# Reshaping a nanobody against a DUF4440 protein

The target, a DUF4440 domain-containing protein from Gammaproteobacteria: MTDLLQHLRTLEAELHHPGVACSGERLAQLLHPQFHEVGRSGRRYDRDTVIAHLAQARGPTALAAQDYVLQALGPDCALLCYQSLHREGDGTQTALRASIWRRTPQGWQLFYHQGTAVPR

The starting binder, a nanobody (VHH): QVQLVESGGGLVQPGGRLRLSCAASGFTFPIIVMQWYRQSPGTERELVAAIGFADGFTDYGDSVKGRFTISRDNAKTTVYLEMNSLKPEDTATYYCSAVDEGGRYWGRGTQVTVSS

Modelled complex:
């Protein structure tokens, strides 16, 4: 496992454990000023909305996250892809996740995240 | 199995200092963060300090900023809390906590008492 893959996987995992591993001040550090995302539902969320939601959360957002793959897109940009599992009613739903991380003077910051629900 | 073992608590006079240690072992996933919490009787646990394992980011509760310092020994997976300028209101049981992708874990706690 490359050092960068391990590094970005661990930062991504902080965001999966809001209120437990990642404080509100830490969220503001990890999310790029232009951060936005598209959720599994197809809804778009801006940075302020995501920070507010995660600051209220009290535990992991998924049952598991696995199968991480990293692709460098340049010296200061990387695409991190993985699979997450979620409880949905009486079963589980898989989502495919993509995150674009950018290296800035403040460190690596999440620039974009997208979740795509996989049909059962 | 995951284990967190705290040490270094004790009785100290106001203005004194203590150093707490938390030795972590048994993790199968990479550690995300390690934290110190404290709790006095009749209160909820409060976050005292945190250190991120990806980049070494540190964070502190407002009441301890400038007086407490969290650090780690990368080789041994041991986290420290240096507590300076201790006050009677710092009296509490101090708990080490760690989070990995599998969940959150707690130590048994170590007592710190600041009293003349």
């Amino acid at each position: 496992m490359t050092d960068l893959l391990q590094h970005l996987r661990t930062l991504e995992a902080e965001l999966h454990h809001p209120g437990v591993a990642c404080s509100g001040e830490r969220l503001a550090q990890l999310l790029h000023p232009q951060f936005h995302e598209v959720g599994r539902s197809g809804r778009r969320y801006d940075r302020d909305t995501v920070i507010a939601h995660l600051a209220q959360a009290r535990g992991p957002t998924a049952l598991a996250a696995q199968d991480y793959v990293l692709q460098a897109l340049g010296p200061d940009c990387a695409l991190l892809c993985y699979q997450s599992l979620h409880r949905e009613g009486d079963g589980t739903q898989t989502a495919l996740r993509a995150s674009i991380w950018r290296r800035t003077p403040q460190g690596w910051q999440l620039f974009y995240h997208q979740g795509t629900a996989v049909p059962r | 199995q995951v284990q967190l073992v705290e040490s270094g608590g004790g009785l100290v006079q106001p203005g004194g200092r203590l150093r707490l240690s938390c030795a972590a072992s048994g993790f199968t996933f990479p550690i995300i963060v390690m934290q110190w919490y404290r709790q006095s009787p009749g209160t909820e646990r409060e976050l005292v300090a945190a250190i991120g394992f990806a980049d070494g980011f540190t964070d502190y509760g407002d009441s301890v900023k400038g007086r407490f310092t969290i650090s780690r020994d990368n080789a041994k997976t041991t986290v420290y809390l240096e507590m300076n300028s201790l006050k009677p209101e710092d009296t509490a049981t101090y708990y080490c906590s760690a989070v990995d992708e599998g969940g959150r874990y707690w130590g048994r706690g170590t007592q710190v008492t600041v009293s003349s």

Residues are numbered sequentially along each chain, with no antibody numbering scheme. Every structure and binding effect here is a model prediction, and none is an experimental finding.

The site on the target has a helical stretch from Gln6 to Glu14, a loop carrying His17, Val20, Ala21 and Ser23, and more helix at Glu25, Arg26 and Gln29. The nanobody's CDR1 rests on the first stretch and the loop, CDR2 spans both helical parts, and CDR3 meets Arg9, His17 and Val20.

Each design makes one or more swaps in the template, meaning the best design so far, and is compared with it.

## E101N

How does E101N stack up against the template on binding? It is predicted to fall far behind.

The binder's Glu101, in CDR3, forms a salt bridge with the target's Arg9. Asparagine is shorter and uncharged, and with it the model finds no convincing way to dock the nanobody. Losing the charge pair is a likely cause.

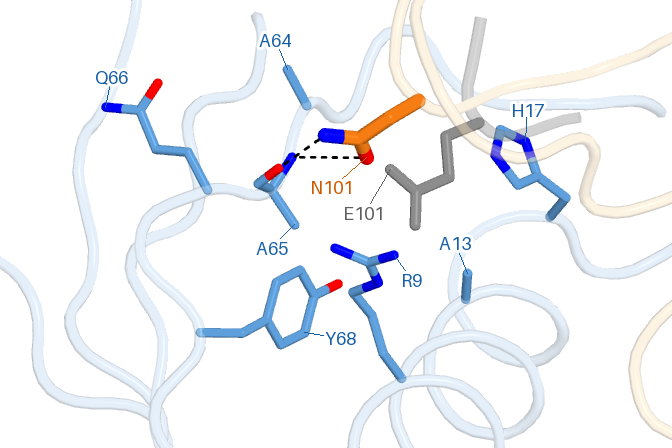
E101N near target residues Arg9, His17 and Tyr68, with the old side chain in gray, the new one in orange and the target's residues in blue. Each close-up shows one of several predicted models, with close polar atoms joined by dashes; the text goes by what most predictions agree on, which may be fewer bonds.

## A54N

Might A54N be expected to bind more poorly? Yes, much more poorly.

Ala54, in CDR2, nestles against the target's Thr10 and Leu11 while its backbone hydrogen-bonds to the target's His7. The asparagine version has no reliable docked structure. A larger, polar group probably does not fit where the backbone comes so close to the helix.

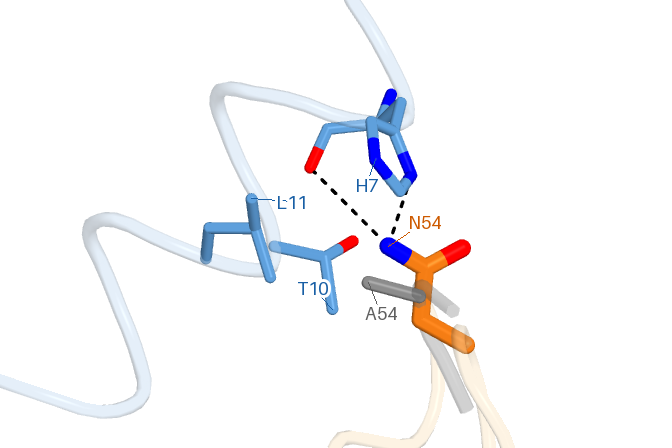
A54N beside the target's His7, Thr10 and Leu11.

## A54D

Would A54D be worth keeping? No, predicted binding declines steeply.

Aspartate is about the size of asparagine and adds a negative charge, which is costly to tuck against the target's Leu11. Again no dependable complex emerges, so the template keeps Ala54.

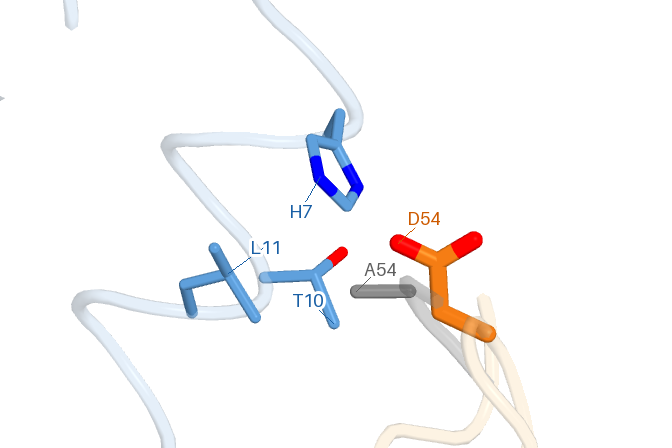
A54D with target residues His7, Thr10 and Leu11.

## F57T

Does F57T weaken or strengthen the binder's grip? In the model, it weakens it severely.

Phe57, in CDR2, lies against the target's Arg26. Aromatic rings suit arginine, whose flat, charged end can rest on the ring face. Threonine offers neither that face nor the reach, which may be why its placement on the target becomes uncertain.

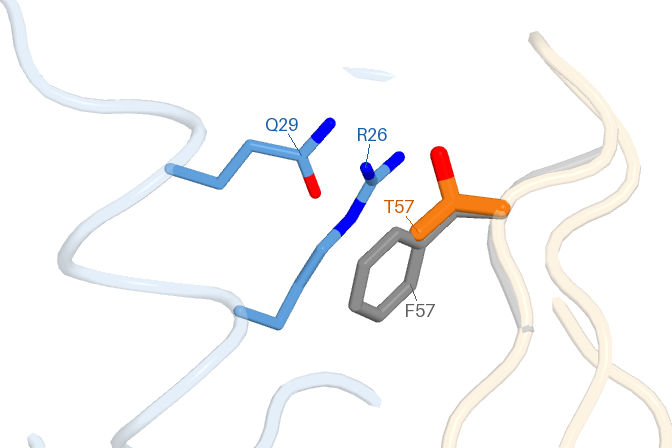
F57T laid onto the earlier design's pose, near the target's Arg26 and Gln29.

## F57Y

Does F57Y gain or lose affinity? It gains predicted affinity.

Tyrosine keeps the ring against the target's Arg26 and also touches the target's Gln29. The added hydroxyl plausibly extends the contact across this polar surface, although no new hydrogen bond appears. F57Y joins the template.

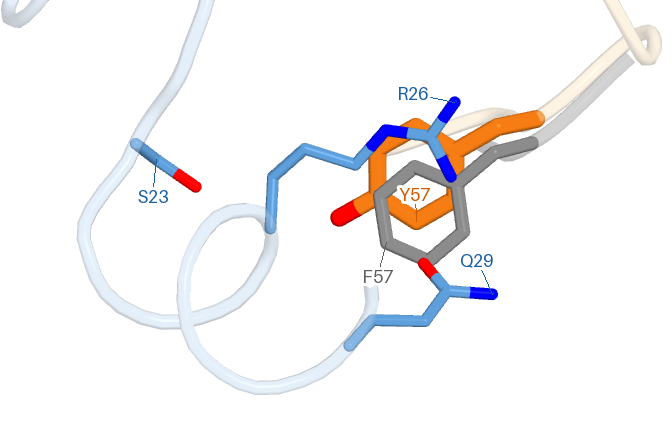
F57Y with the target's Ser23, Arg26 and Gln29.

## F53L

Does F53L reduce the binder's hold on the target? Yes, the modelled hold is reduced.

Phe53, in CDR2, only grazes the target's Thr10, and leucine makes no consistent contact. So small a change at the interface hardly explains the loss. The ring may help shape its own loop, and it stays.

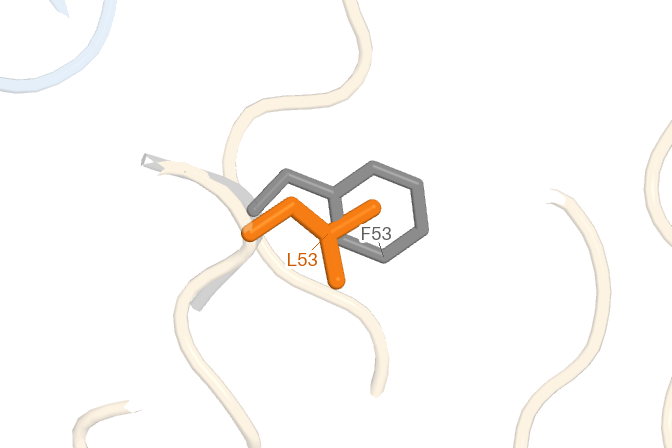
F53L, with no target residue close enough to be drawn.

## V99L

Where does V99L stand against the template? It comes out ahead in predicted binding.

In this template, Val99 of CDR3 touches the target's His17, Val20 and Ala21, whereas leucine settles on His17 alone. The binder's Glu101 regains its salt bridge with the target's Arg9, which had lapsed in the F57Y design, and gives up a hydrogen bond to the target's Tyr68. Also lost are the backbone hydrogen bond from the binder's Asp100 to the target's His17, and Tyr57's contact with the target's Gln29.

The longer side chain may reseat CDR3 in a way that favors the salt bridge, but the mixed changes leave the cause open. V99L is carried forward.

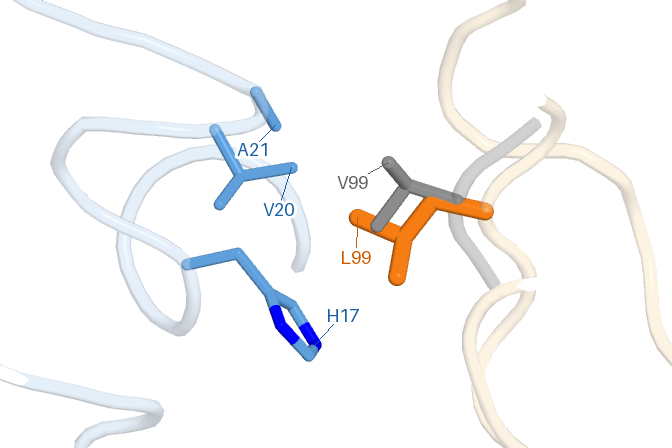
V99L beside the target's His17, Val20 and Ala21.

## G52Y

Should we expect poorer binding from G52Y? No, predicted binding is about the same.

Gly52, in CDR2, just brushes the target's Glu14. Tyrosine fills the space among the target's Glu14, Ala21 and Arg26. Meanwhile the binder's Tyr57 reaches the target's Gln29 and its Leu99 reaches the target's Val20, but its Val33 loses the target's Ala21. There is room for a ring here, yet the extra contact brings no clear benefit, and the template keeps glycine.

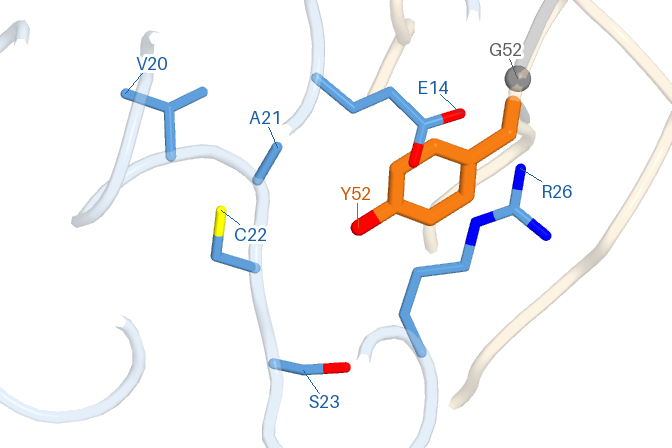
G52Y among target residues Glu14, Ala21 and Arg26.

## E101W

Is E101W worth adopting for binding? No, computed binding drops sharply.

Tryptophan replaces the glutamate paired with the target's Arg9, and no trustworthy docking results. A small polar residue and a large aromatic one have now both fared badly here, which points to the negative charge they both lack.

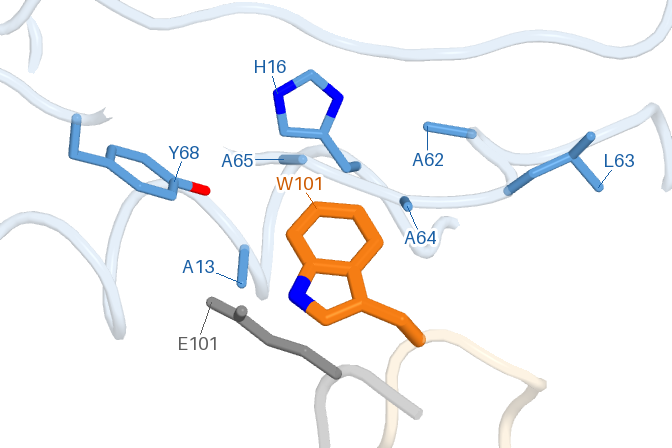
E101W near the target's Ala13, Ala65 and Tyr68.

## A54S

Does A54S tighten or loosen the grip? It is predicted to loosen it.

Serine preserves alanine's backbone hydrogen bond to the target's His7 and its contacts with Thr10 and Leu11, and even adds a hydrogen bond to the target's Glu14. That bond may not repay the cost of pulling a hydroxyl out of water. The loss is milder than with asparagine or aspartate, consistent with a spot that prefers something small and nonpolar.

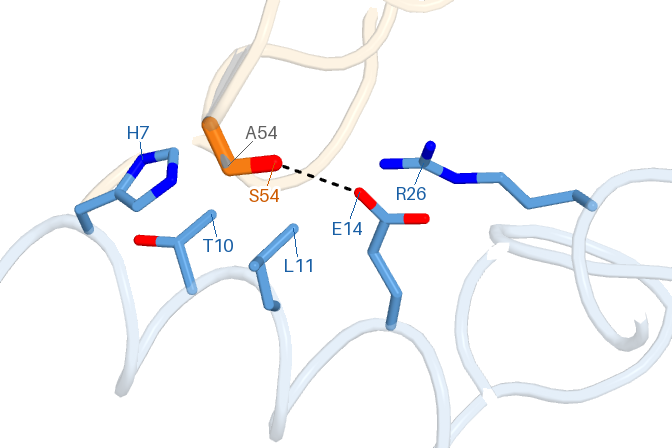
A54S with the target's His7, Thr10, Leu11 and Glu14.

## I32L

Is affinity gained or lost with I32L? A great deal is lost, by the model's estimate.

Ile32, in CDR1, sits on the target's Ala13 and Glu14. Leucine keeps Ala13 but trades Glu14 for the target's Thr10. The side chains have the same atoms, with isoleucine branching nearer the backbone, so the fit to this helix seems to depend on shape.

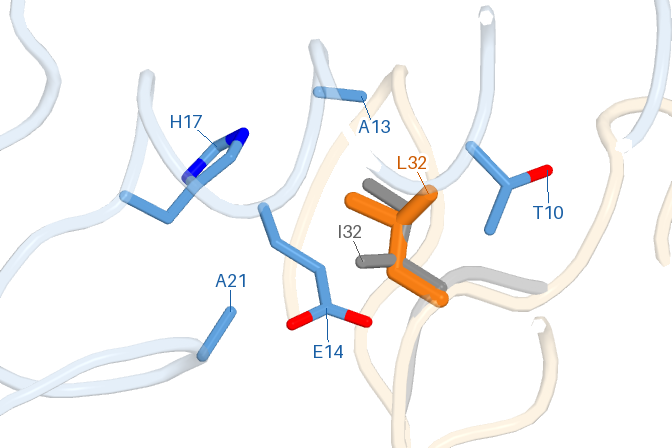
I32L beside the target's Thr10, Ala13 and Glu14.

## Y57I

Does Y57I lessen the binder's hold? Yes, the predicted hold is far weaker.

Isoleucine removes the ring lying on the target's Arg26, and the model cannot settle on a complex. Together with the threonine result, this suggests that a branched side chain, polar or greasy, is a poor substitute for a flat ring.

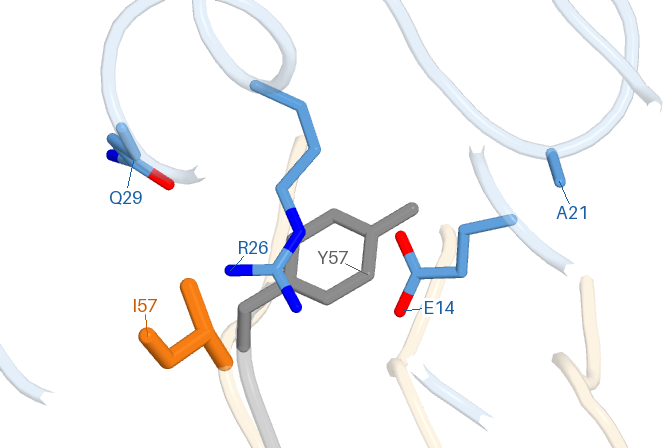
Y57I near the target's Arg26 and Gln29.

## G52H+A54G+Y57W+L99N

How does G52H+A54G+Y57W+L99N compare with the template? Its predicted binding trails by a wide margin.

Where glycine barely met the target, His52 hydrogen-bonds to the target's Glu14 and Ala21 backbone and leans on Arg26. Trp57 spreads from the target's Arg26 onto Glu25 and Gln29. Asn99 replaces leucine's packing on the target's His17 with a hydrogen bond, and the binder's Glu101 picks up the target's Ala13. Gly54 keeps the backbone bond to the target's His7 but loses Thr10 and Leu11.

The new polar bonds may not make up for the lost nonpolar packing, though no single swap can be blamed.

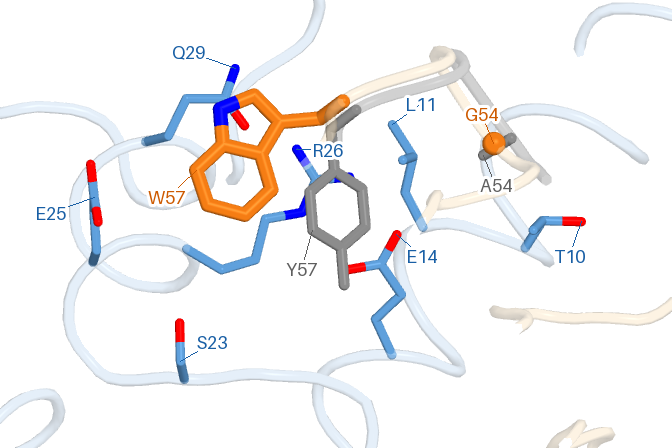
The A54G and Y57W swaps, with target residues Thr10, Leu11, Glu25, Arg26 and Gln29.

## G52S+A54R+D55L+Y57R

Might G52S+A54R+D55L+Y57R bind less well? Yes, far poorer binding is expected.

No credible complex comes out of this CDR2 rewrite. Besides adding serine at 52, it puts a long, charged residue in alanine's snug spot, removes Asp55's salt bridge with the target's Arg26, and replaces the ring beside that arginine with another positive charge. Several of these could do harm, and their effects cannot be separated.

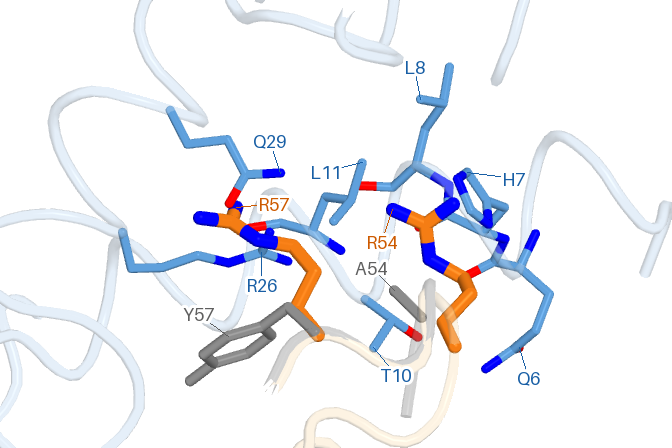
The Y57R and A54R swaps laid onto the earlier design's pose, near the target's His7, Thr10, Leu11, Arg26 and Gln29.

## M34A+G52Y+G56D+R104Q

Would M34A+G52Y+G56D+R104Q be worth keeping? Yes, predicted binding improves.

Tyr52 again fills the space among the target's Glu14, Ala21 and Arg26. In CDR3, Gln104 rests on the target's Val20, which arginine only skimmed. Binder positions 34, in CDR1, and 56, in CDR2, make no lasting target contact before or after.

Elsewhere, the binder's Tyr57, Asp59 and Leu99 engage the target's Gln29, Ser23 and Val20 respectively, Asp59 through a hydrogen bond. The binder's Val33 leaves the target's Ala21, and its Asp55 no longer sits close to the like-charged Glu14 of the target.

G52Y alone was neutral, so the gain seems to need at least one of its companions, though which is unknown. All four swaps enter the template.

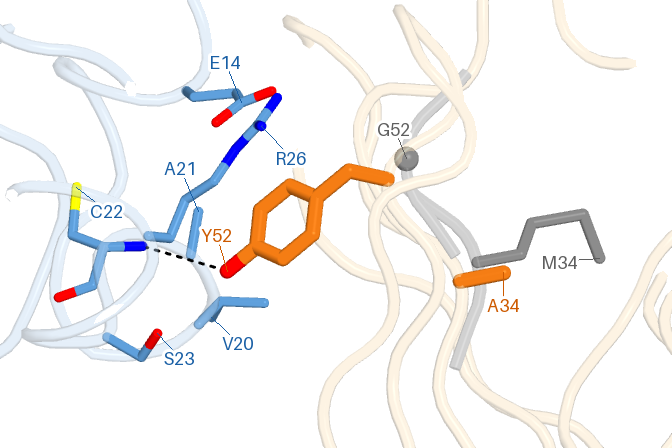
The G52Y and M34A swaps, with target residues Glu14, Val20, Ala21 and Arg26.

## Y57L

Does Y57L strengthen or weaken the grip? The model has it weakening greatly.

Tyrosine lies against the target's Arg26 and Gln29, while leucine scarcely reaches either. This is further evidence that hydrophobicity alone cannot replace the ring's breadth.

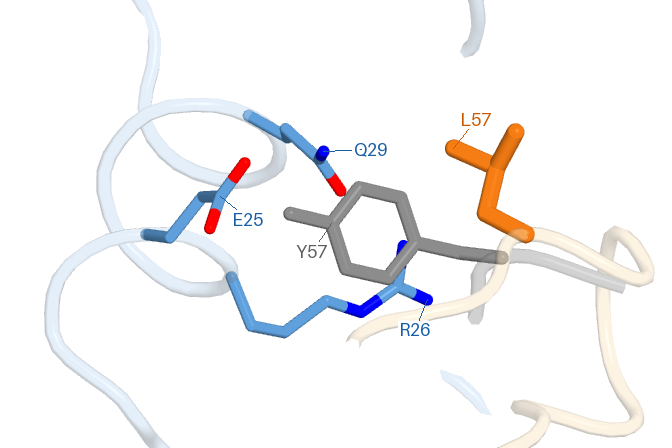
Y57L near the target's Glu25, Arg26 and Gln29.

## Y52Q

Does Y52Q gain affinity or lose it? It suffers a large predicted loss.

Glutamine still touches the target's Glu14 and Arg26, and replaces the ring's packing on the target's Ala21 with a hydrogen bond to that residue's backbone. The binder's Val33 returns to Ala21, and its Asp55 is again close to the target's Glu14.

That repulsion may contribute, but earlier templates with Gly52 tolerated it. Burying a flexible polar side chain may also cost more than leaving the space empty or filling it with a ring. Tyr52 stays.

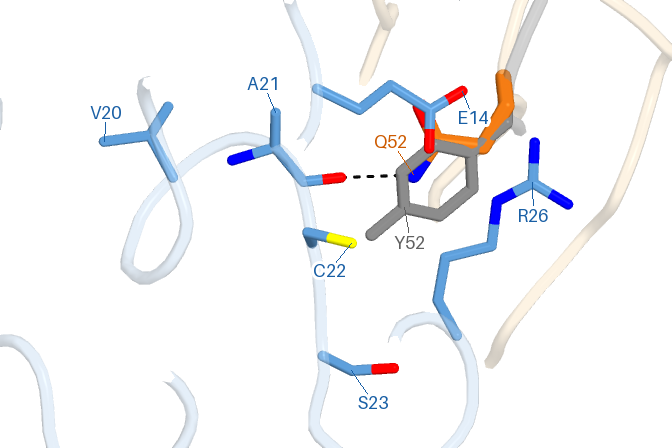
Y52Q among the target's Glu14, Ala21 and Arg26.

## I32L in the current template

Does I32L reduce the hold in this background? Yes, the computed hold is greatly reduced.

Isoleucine's contacts with the target's Ala13 and Glu14 vanish, leucine finds no stable partner, and the nanobody shifts on the target. The binder's Pro30 leaves the target's Gln6, and its Ala54 loses both the backbone bond to the target's His7 and the contact with Thr10. Ile32 appears to help position both CDR1 and CDR2.

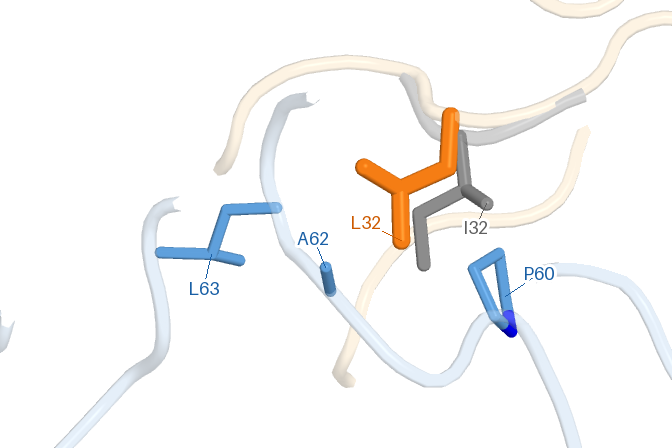
I32L with the old binder laid onto the new pose, near the target's Pro60, Ala62 and Leu63.

## F29M+Y52V+Y57P+L99F

How does F29M+Y52V+Y57P+L99F measure up to the template? It is predicted to bind far less well.

The model gives no dependable docked structure. Both binder tyrosines around the target's Arg26 are gone, and proline also constrains the CDR2 backbone. Phenylalanine adds bulk where Leu99 met the target's His17 and Val20, while methionine replaces CDR1's Phe29, which only brushed the target's Arg9. Earlier results make the loss of Tyr57 a suspect, but this design does not isolate it.

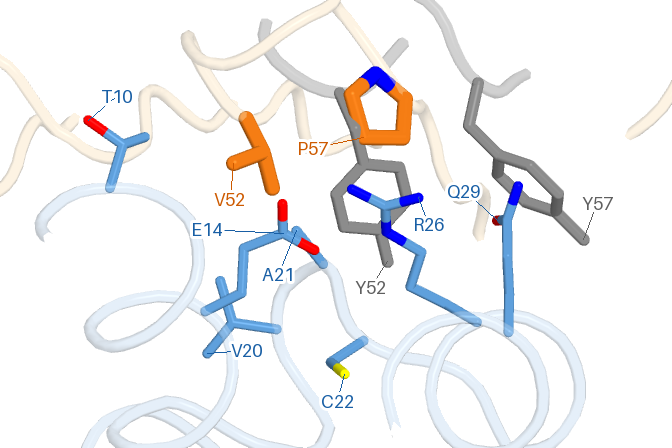
The Y52V and Y57P swaps, with target residues Glu14, Ala21, Arg26 and Gln29.

## The best design

The best design carries M34A+G52Y+G56D+F57Y+V99L+R104Q. It is predicted to bind far better than the starting nanobody, and its interface is modelled with confidence.

Its sequence: QVQLVESGGGLVQPGGRLRLSCAASGFTFPIIVAQWYRQSPGTERELVAAIYFADDYTDYGDSVKGRFTISRDNAKTTVYLEMNSLKPEDTATYYCSALDEGGQYWGRGTQVTVSS

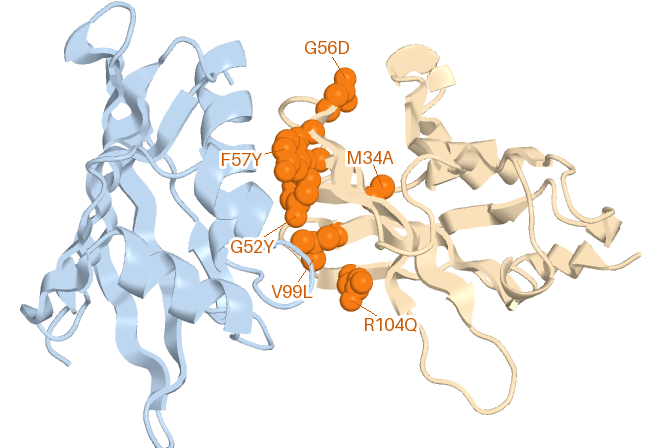
The whole final complex, with the target in pale blue, the binder in pale orange and the side chains that differ from the start as orange spheres.

## What this target wants

Along the target's first helical stretch, the predictions favor a close fit: isoleucine at binder position 32 against Ala13 and Glu14, and alanine at 54 against Thr10 and Leu11, with its backbone bonded to His7. They also favor glutamate at 101, paired with the target's Arg9.

Around the target's Arg26, they favor an aromatic ring at binder position 57, with tyrosine ahead of phenylalanine. Tyrosine also suits 52, though it brings no gain over glycine by itself. Binder Asp55 supplies a salt bridge to the same arginine, but is never tested alone.

At the target's His17 and Val20, leucine is preferred to valine at binder position 99. The binder's Gln35 and Gln104 also meet Val20, and its Pro30 and Asp59 meet the target's Gln6 and Ser23, though their individual value is unknown.

The predictions argue against leucine at binder positions 32 or 53, polar or larger residues at 54, nonaromatic residues at 57, glutamine at 52 and removing the charge at 101. An added hydrogen bond is no guarantee of progress here, since the designs that gain one at 52 or 54 all lose predicted affinity.